# Designing an antibody against the IprA winged helix-turn-helix domain

An arginine sits among serines at the start of a helix in the target, the winged helix-turn-helix domain of gammaproteobacterial IprA. The binder is an antibody Fv. All structures and binding outcomes here are computed, not measured.

Target: MTSLLAYHTSYMVYRDDLVLQQRTYSVIRNQLLEMMLLSEETRQRVSILEYIQDRTLLSRSSILNVLSALKKGGYIAFARGGYLQNIVSLPEKF

Starting design: VH: QVQLLQSGAELVRPGASVTLSCKASGYTSDFVTYHWVKQTPVRGLDWIGAFEPLLDSEASNQKVKGRAILTADKSSSTAYMELRSLTSEDSAVYYCTRKDIIRPVNVWGTGTTVTVSS VL: DVLMTQTPLSLPVSLGGQASISCRSSQSLLDINGNLMLEWYLQKPGQSPKLLIYKASNRASGVPDRFSGSGSGTDFTLKISRVETEDLGVYYCFQNMHLPYTFGGGTKLEIK

HC and LC mark the binder's heavy and light chains, each numbered sequentially; unmarked residues belong to the target.

1. This mutant combines HC Ala59→Leu, HC Ile101→Tyr and LC Leu99→Tyr. The alanine grazes Arg60, the isoleucine rests on Leu64 and Asn65, and the leucine lies against Arg60. Is it a downgrade from the starting design? Yes, a large predicted downgrade. No reliable pose emerges; three bigger side chains may crowd the helix.

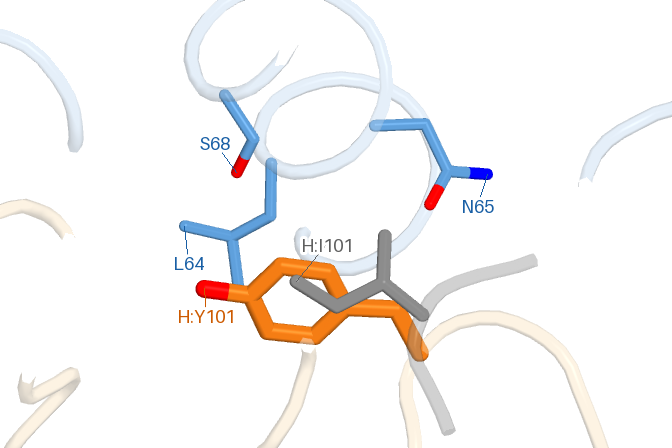
HC Ile101→Tyr beside Leu64, Asn65 and Ser68, with the old side chain gray, the new orange and target residues blue. Dashes in these pictures mark polar contacts in a single prediction; the text counts only contacts that most of the models share.

2. Next come HC Asp56→Glu, HC Lys99→Glu and LC Asp31→Glu. HC Asp56 contacts Arg80 and Gly81, HC Lys99 has no stable partner, and LC Asp31 brushes Leu57, Ser59 and Ser62. Would this mutant outbind the starting design? Most likely, by a wide predicted margin, and it becomes the running best. LC Glu31 hydrogen-bonds to Ser59, its backbone and Ser62, plausibly through longer reach. HC Glu56 keeps a backbone bond to Gly81, and HC Glu99 skims Ser61. Individual contributions are unresolved.

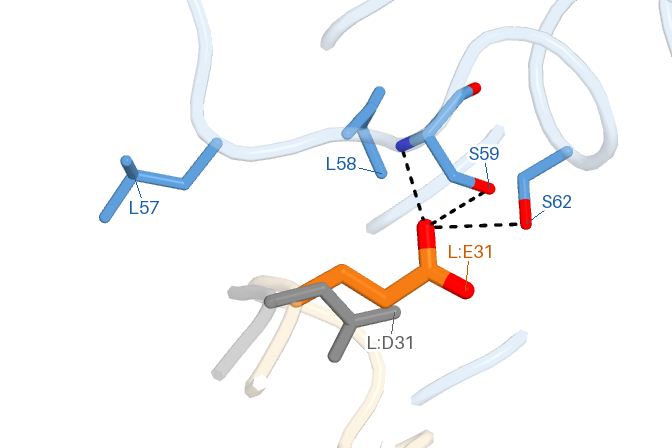
LC Asp31→Glu beside Leu57, Leu58, Ser59 and Ser62.

3. In CDR-H2, HC Leu54 leans on Ser68 and Lys71. Does HC Leu54→Gly improve affinity? No, predicted affinity drops. Glycine makes a backbone hydrogen bond to Lys71, which apparently cannot replace the lost side-chain packing.

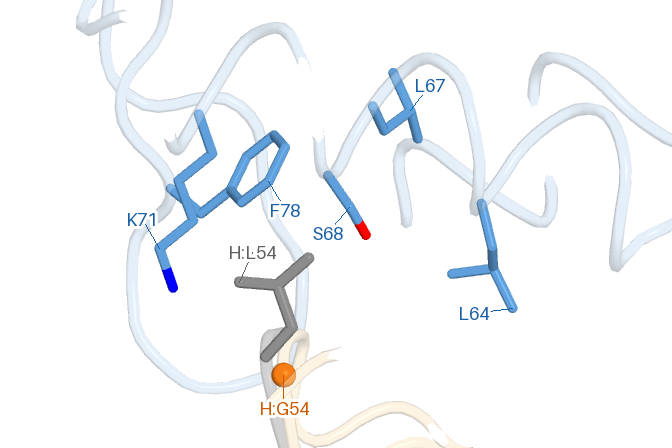
HC Leu54→Gly beside Leu64, Leu67, Ser68, Lys71 and Phe78.

4. HC Glu52 forms a salt bridge with Arg60 and touches Leu64, while LC Glu31 bonds to Ser59 and Ser62. Is HC Glu52→Tyr with LC Glu31→Asp a gain in affinity? No, it sharply reduces predicted affinity. Tyrosine keeps Leu64 and bonds to Ser68, but the salt bridge disappears, and aspartate only grazes the serines. Either loss could be responsible.

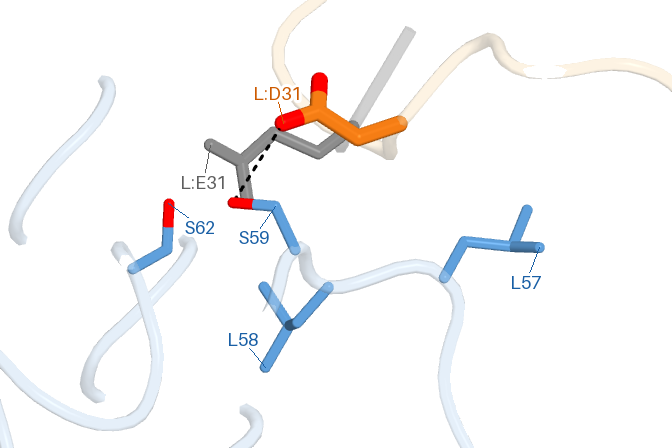
LC Glu31→Asp beside Leu57, Leu58, Ser59 and Ser62.

5. HC Glu52→Gln changes the Arg60 partner alone, keeping its size. Does this make a weaker binder? Yes, it is predicted to be weaker. Glutamine touches Leu64 and bonds to Ser68, and HC Ser57 picks up a hydrogen bond to Arg60. Neutral bonds seem a poor substitute for the charge pair.

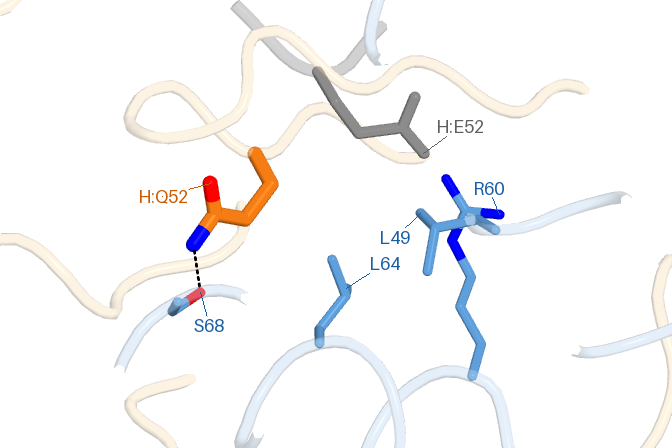
HC Glu52→Gln beside Leu49, Arg60, Leu64 and Ser68.

6. HC Glu56→Ala and LC Glu31→Ala trim one residue bonded to Gly81 and another bonded to Ser59 and Ser62. Should this count as a downgrade? Yes, a severe one in the prediction, with no dependable pose. Alanine can still make backbone bonds like the one to Gly81, so the serine contacts are the likelier casualty.

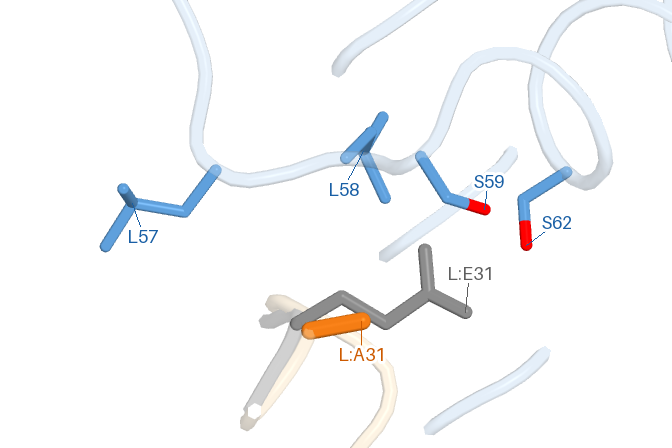
LC Glu31→Ala, overlaid on the earlier pose, beside Leu57, Leu58, Ser59 and Ser62.

7. Consider HC Leu55→Lys, HC Glu99→Ile and LC Leu99→Phe. HC Leu55 nestles among Leu49, Leu64, Phe78 and Gly82; the others skim Ser61 and lie against Arg60, respectively. Would this mutant beat the running best? Probably not; it is predicted to fall far short, without a credible pose. Putting a charge in a hydrophobic pocket is a plausible cause, though not isolated.

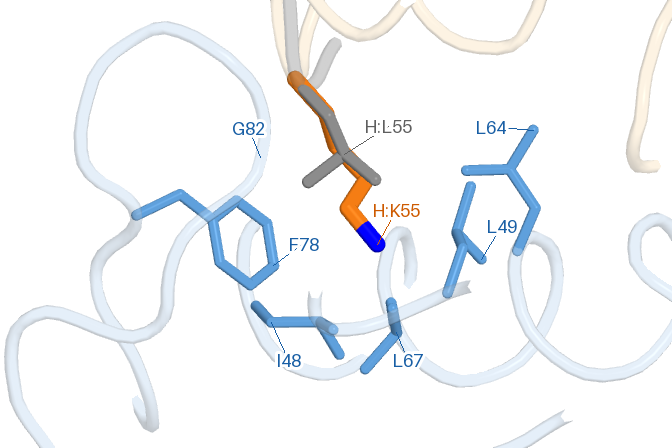
HC Leu55→Lys, overlaid on the earlier pose, beside Ile48, Leu49, Leu64, Leu67, Phe78 and Gly82.

8. HC Glu52→Met replaces the Arg60 partner, and LC Ile32→Asn replaces a CDR-L1 residue packed against Leu57 and Leu58. Do they improve affinity? No, predicted affinity plunges, and the pose is uncertain. Methionine cannot form a salt bridge and asparagine suits leucines poorly, so both may contribute.

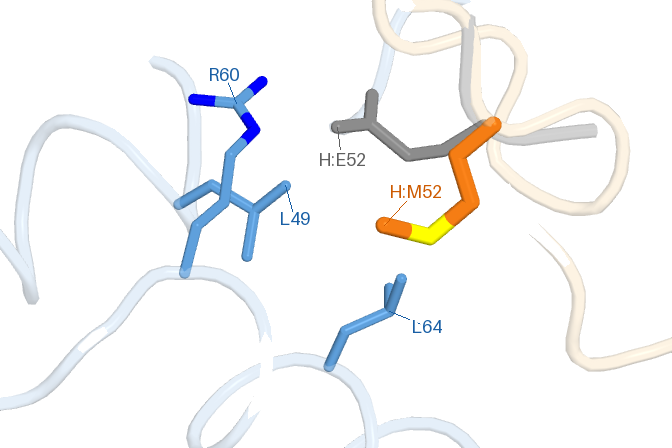
HC Glu52→Met, overlaid on the earlier pose, beside Leu49, Arg60 and Leu64.

9. In CDR-H1, HC Phe31 rests on Ser68. Is HC Phe31→Leu a gain-of-affinity mutation? Yes, predicted affinity improves, making this the running best. Leucine reaches Leu64 as well as Ser68, and HC Ile101 gains Ser61, although a few contacts elsewhere lapse. The smaller side chain may sit more snugly against the helix.

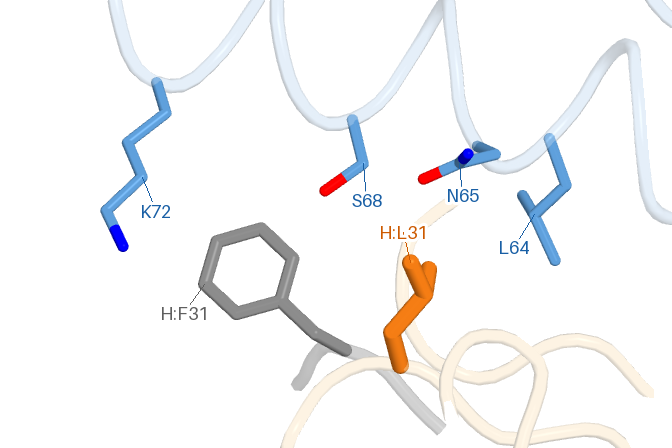
HC Phe31→Leu beside Leu64, Asn65, Ser68 and Lys72.

10. HC Leu54→Ile, HC Glu99→Leu and HC Ile102→Tyr alter a residue resting on Ser68 and two that brush Ser61 and Asn65, respectively. Is binding weaker? Yes, much weaker in the model. Isoleucine keeps Ser68 and adds Lys71, but neither CDR-H3 replacement finds a stable partner, and HC Ile101 loses Ser61. These modest changes hardly explain so large a fall.

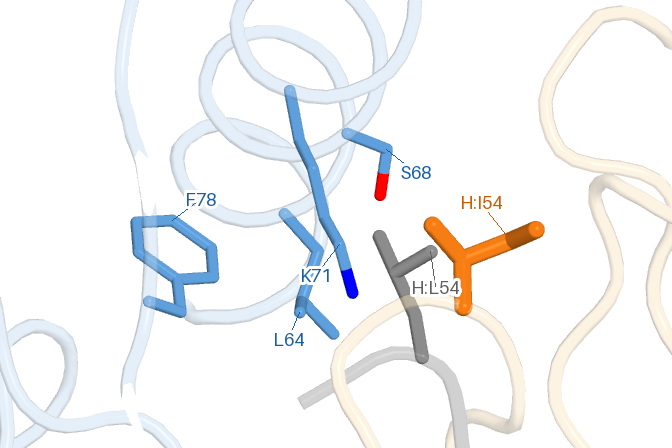
HC Leu54→Ile beside Leu64, Ser68, Lys71 and Phe78.

11. Take HC Leu55→Arg, HC Glu58→Leu and HC Ile101→Tyr. The leucine fills the pocket by Phe78, the glutamate grazes Arg60, and the isoleucine covers Ser61, Leu64 and Asn65. Is this a step down? Yes, a steep predicted one, with no trustworthy pose. Charge in the pocket and tyrosine against the helix are both suspects, echoing mutants 7 and 1.

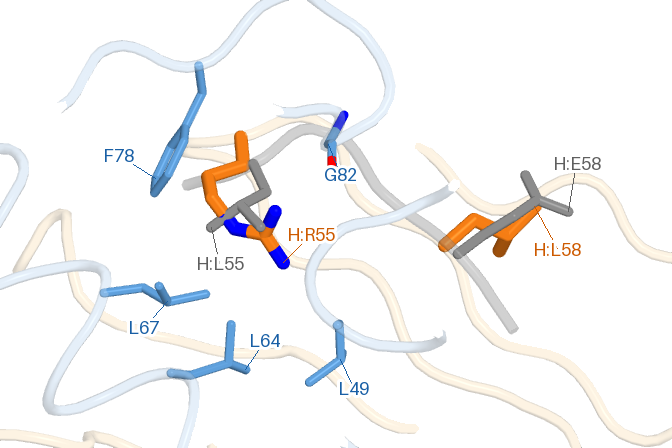
HC Leu55→Arg and HC Glu58→Leu, with Leu49, Leu64, Leu67, Phe78 and Gly82.

12. HC Leu54→Tyr enlarges a residue on Ser68, while LC Tyr101→Ile shrinks one that skims Gln53 and Arg60. Would the pair beat the running best? Probably not; it is expected to fall short. The new tyrosine adds Lys71 contacts, but the isoleucine has no lasting partner and HC Leu55 loses its backbone bond to Gly81. The ring may nudge CDR-H2 out of position.

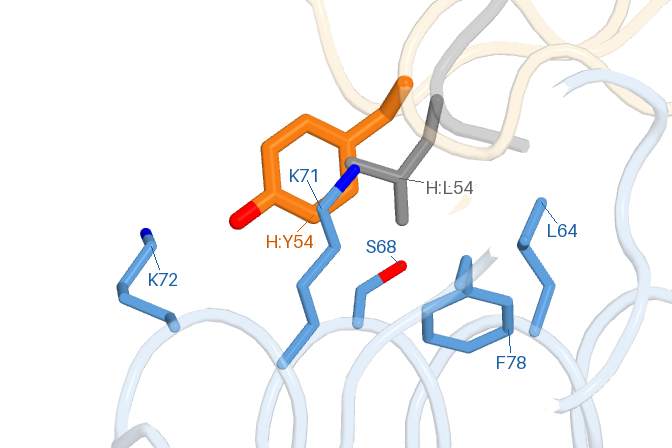
HC Leu54→Tyr beside Leu64, Ser68, Lys71, Lys72 and Phe78.

13. LC Glu31→Val changes only the residue bonded to Ser59 and Ser62. Does affinity improve? No, predicted affinity collapses, and no convincing pose remains. Valine's side chain cannot hydrogen-bond. Together with the aspartate and alanine mutants, this suggests the position needs both reach and an acceptor.

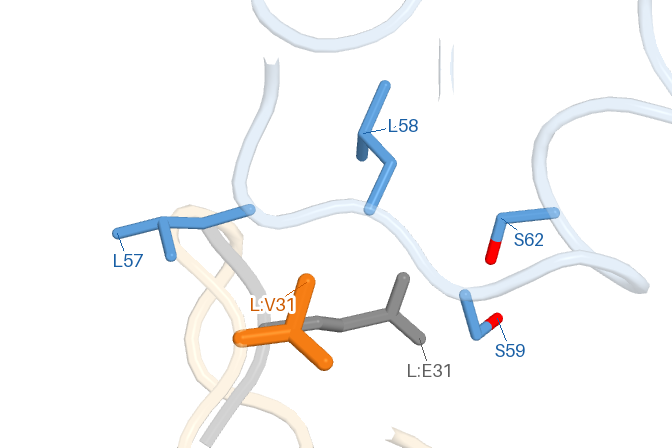
LC Glu31→Val, overlaid on the earlier pose, beside Leu57, Leu58, Ser59 and Ser62.

14. In CDR-H3, HC Ile101 covers Ser61, Leu64 and Asn65, and HC Ile102 just reaches Asn65. Is HC Ile101→Leu with HC Ile102→Arg a gain? Yes, predicted affinity rises, and this becomes the running best. Leucine keeps Ser61 and Leu64 and makes a backbone hydrogen bond to Asn65; arginine bonds to Ser68. These additions may outweigh arginine's proximity to the like-charged Lys72, though neither mutation is tested alone.

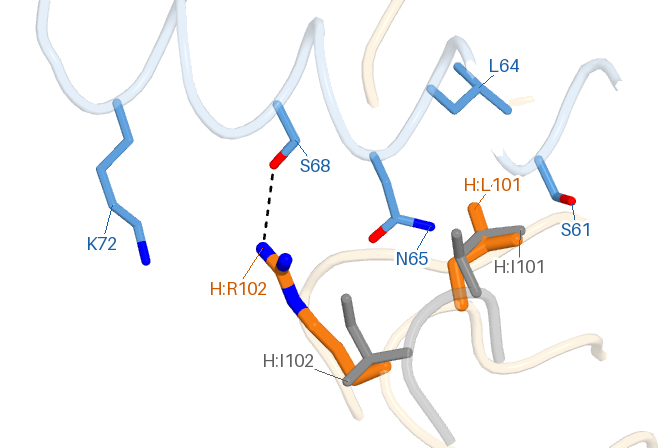
HC Ile101→Leu and HC Ile102→Arg beside Ser61, Leu64, Asn65, Ser68 and Lys72.

15. HC Glu52→Tyr and LC Glu31→Asp return in this new background, again replacing the partners of Arg60 and the serines. Is binding weaker? Yes, it is predicted to be far weaker. Tyrosine lies against Leu49, Arg60 and Leu64, and HC Glu99 takes over the salt bridge, but aspartate merely touches Ser59. A substitute bridge apparently cannot rescue the pair.

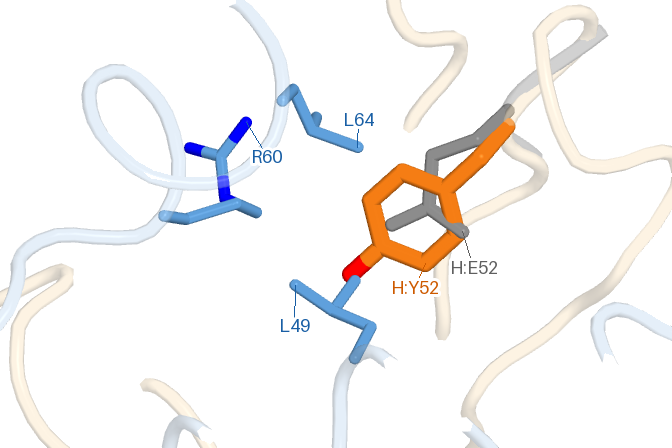
HC Glu52→Tyr beside Leu49, Arg60 and Leu64.

16. This mutant carries HC Thr33→Asp, HC Ser57→Glu and LC Ile32→Leu. Threonine grazes Leu64, serine brushes Leu49, Arg60, Gly81 and Gly82, and isoleucine contacts Val27, Leu57 and Leu58. Is it a downgrade? Yes, a predicted downgrade. Leucine keeps those contacts and adds Arg23. Both new acids form salt bridges with Arg60, but HC Glu52 loses its own, suggesting that they compete for one arginine.

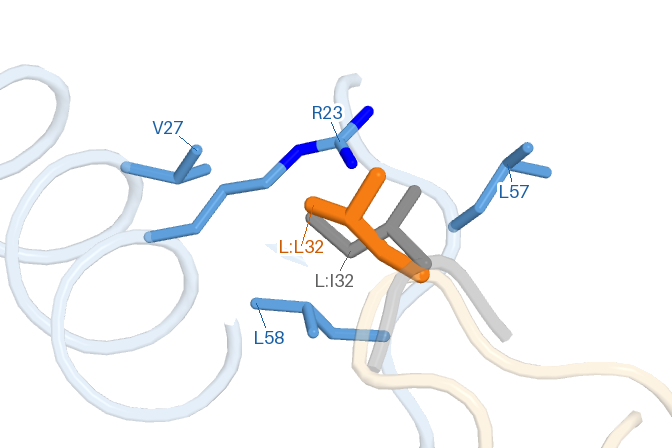
LC Ile32→Leu beside Arg23, Val27, Leu57 and Leu58.

The overall best is mutant 14, with a confidently modelled interface and far better predicted binding than the start. It carries HC Phe31→Leu, HC Asp56→Glu, HC Lys99→Glu, HC Ile101→Leu, HC Ile102→Arg and LC Asp31→Glu.

Final design: VH: QVQLLQSGAELVRPGASVTLSCKASGYTSDLVTYHWVKQTPVRGLDWIGAFEPLLESEASNQKVKGRAILTADKSSSTAYMELRSLTSEDSAVYYCTREDLRRPVNVWGTGTTVTVSS VL: DVLMTQTPLSLPVSLGGQASISCRSSQSLLEINGNLMLEWYLQKPGQSPKLLIYKASNRASGVPDRFSGSGSGTDFTLKISRVETEDLGVYYCFQNMHLPYTFGGGTKLEIK

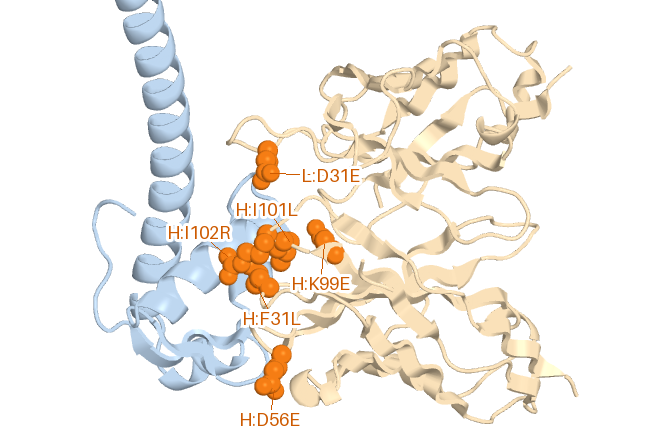
The final complex, with the target pale blue, the binder pale orange and the mutated side chains as orange spheres.

The predictions favor two polar anchors: glutamate at HC 52 for Arg60, and glutamate at LC 31 for Ser59 and Ser62. Around them, they favor aliphatic side chains: leucine at HC 55 in the pocket of Leu49, Leu64 and Phe78, leucines at HC 31, 54 and 101 along the helix, and isoleucine at LC 32 against Leu57 and Leu58. Backbone bonds to Leu57, Gly81 and Gly82 complete the interface, along with arginine at HC 102 reaching Ser68.

They disfavor neutralizing either anchor, shortening LC Glu31 or removing the side chain of HC Leu54. On weaker evidence from combined mutations, they also argue against positive charge at HC 55, aromatic rings at HC 101 or LC 99, and extra acids crowding Arg60.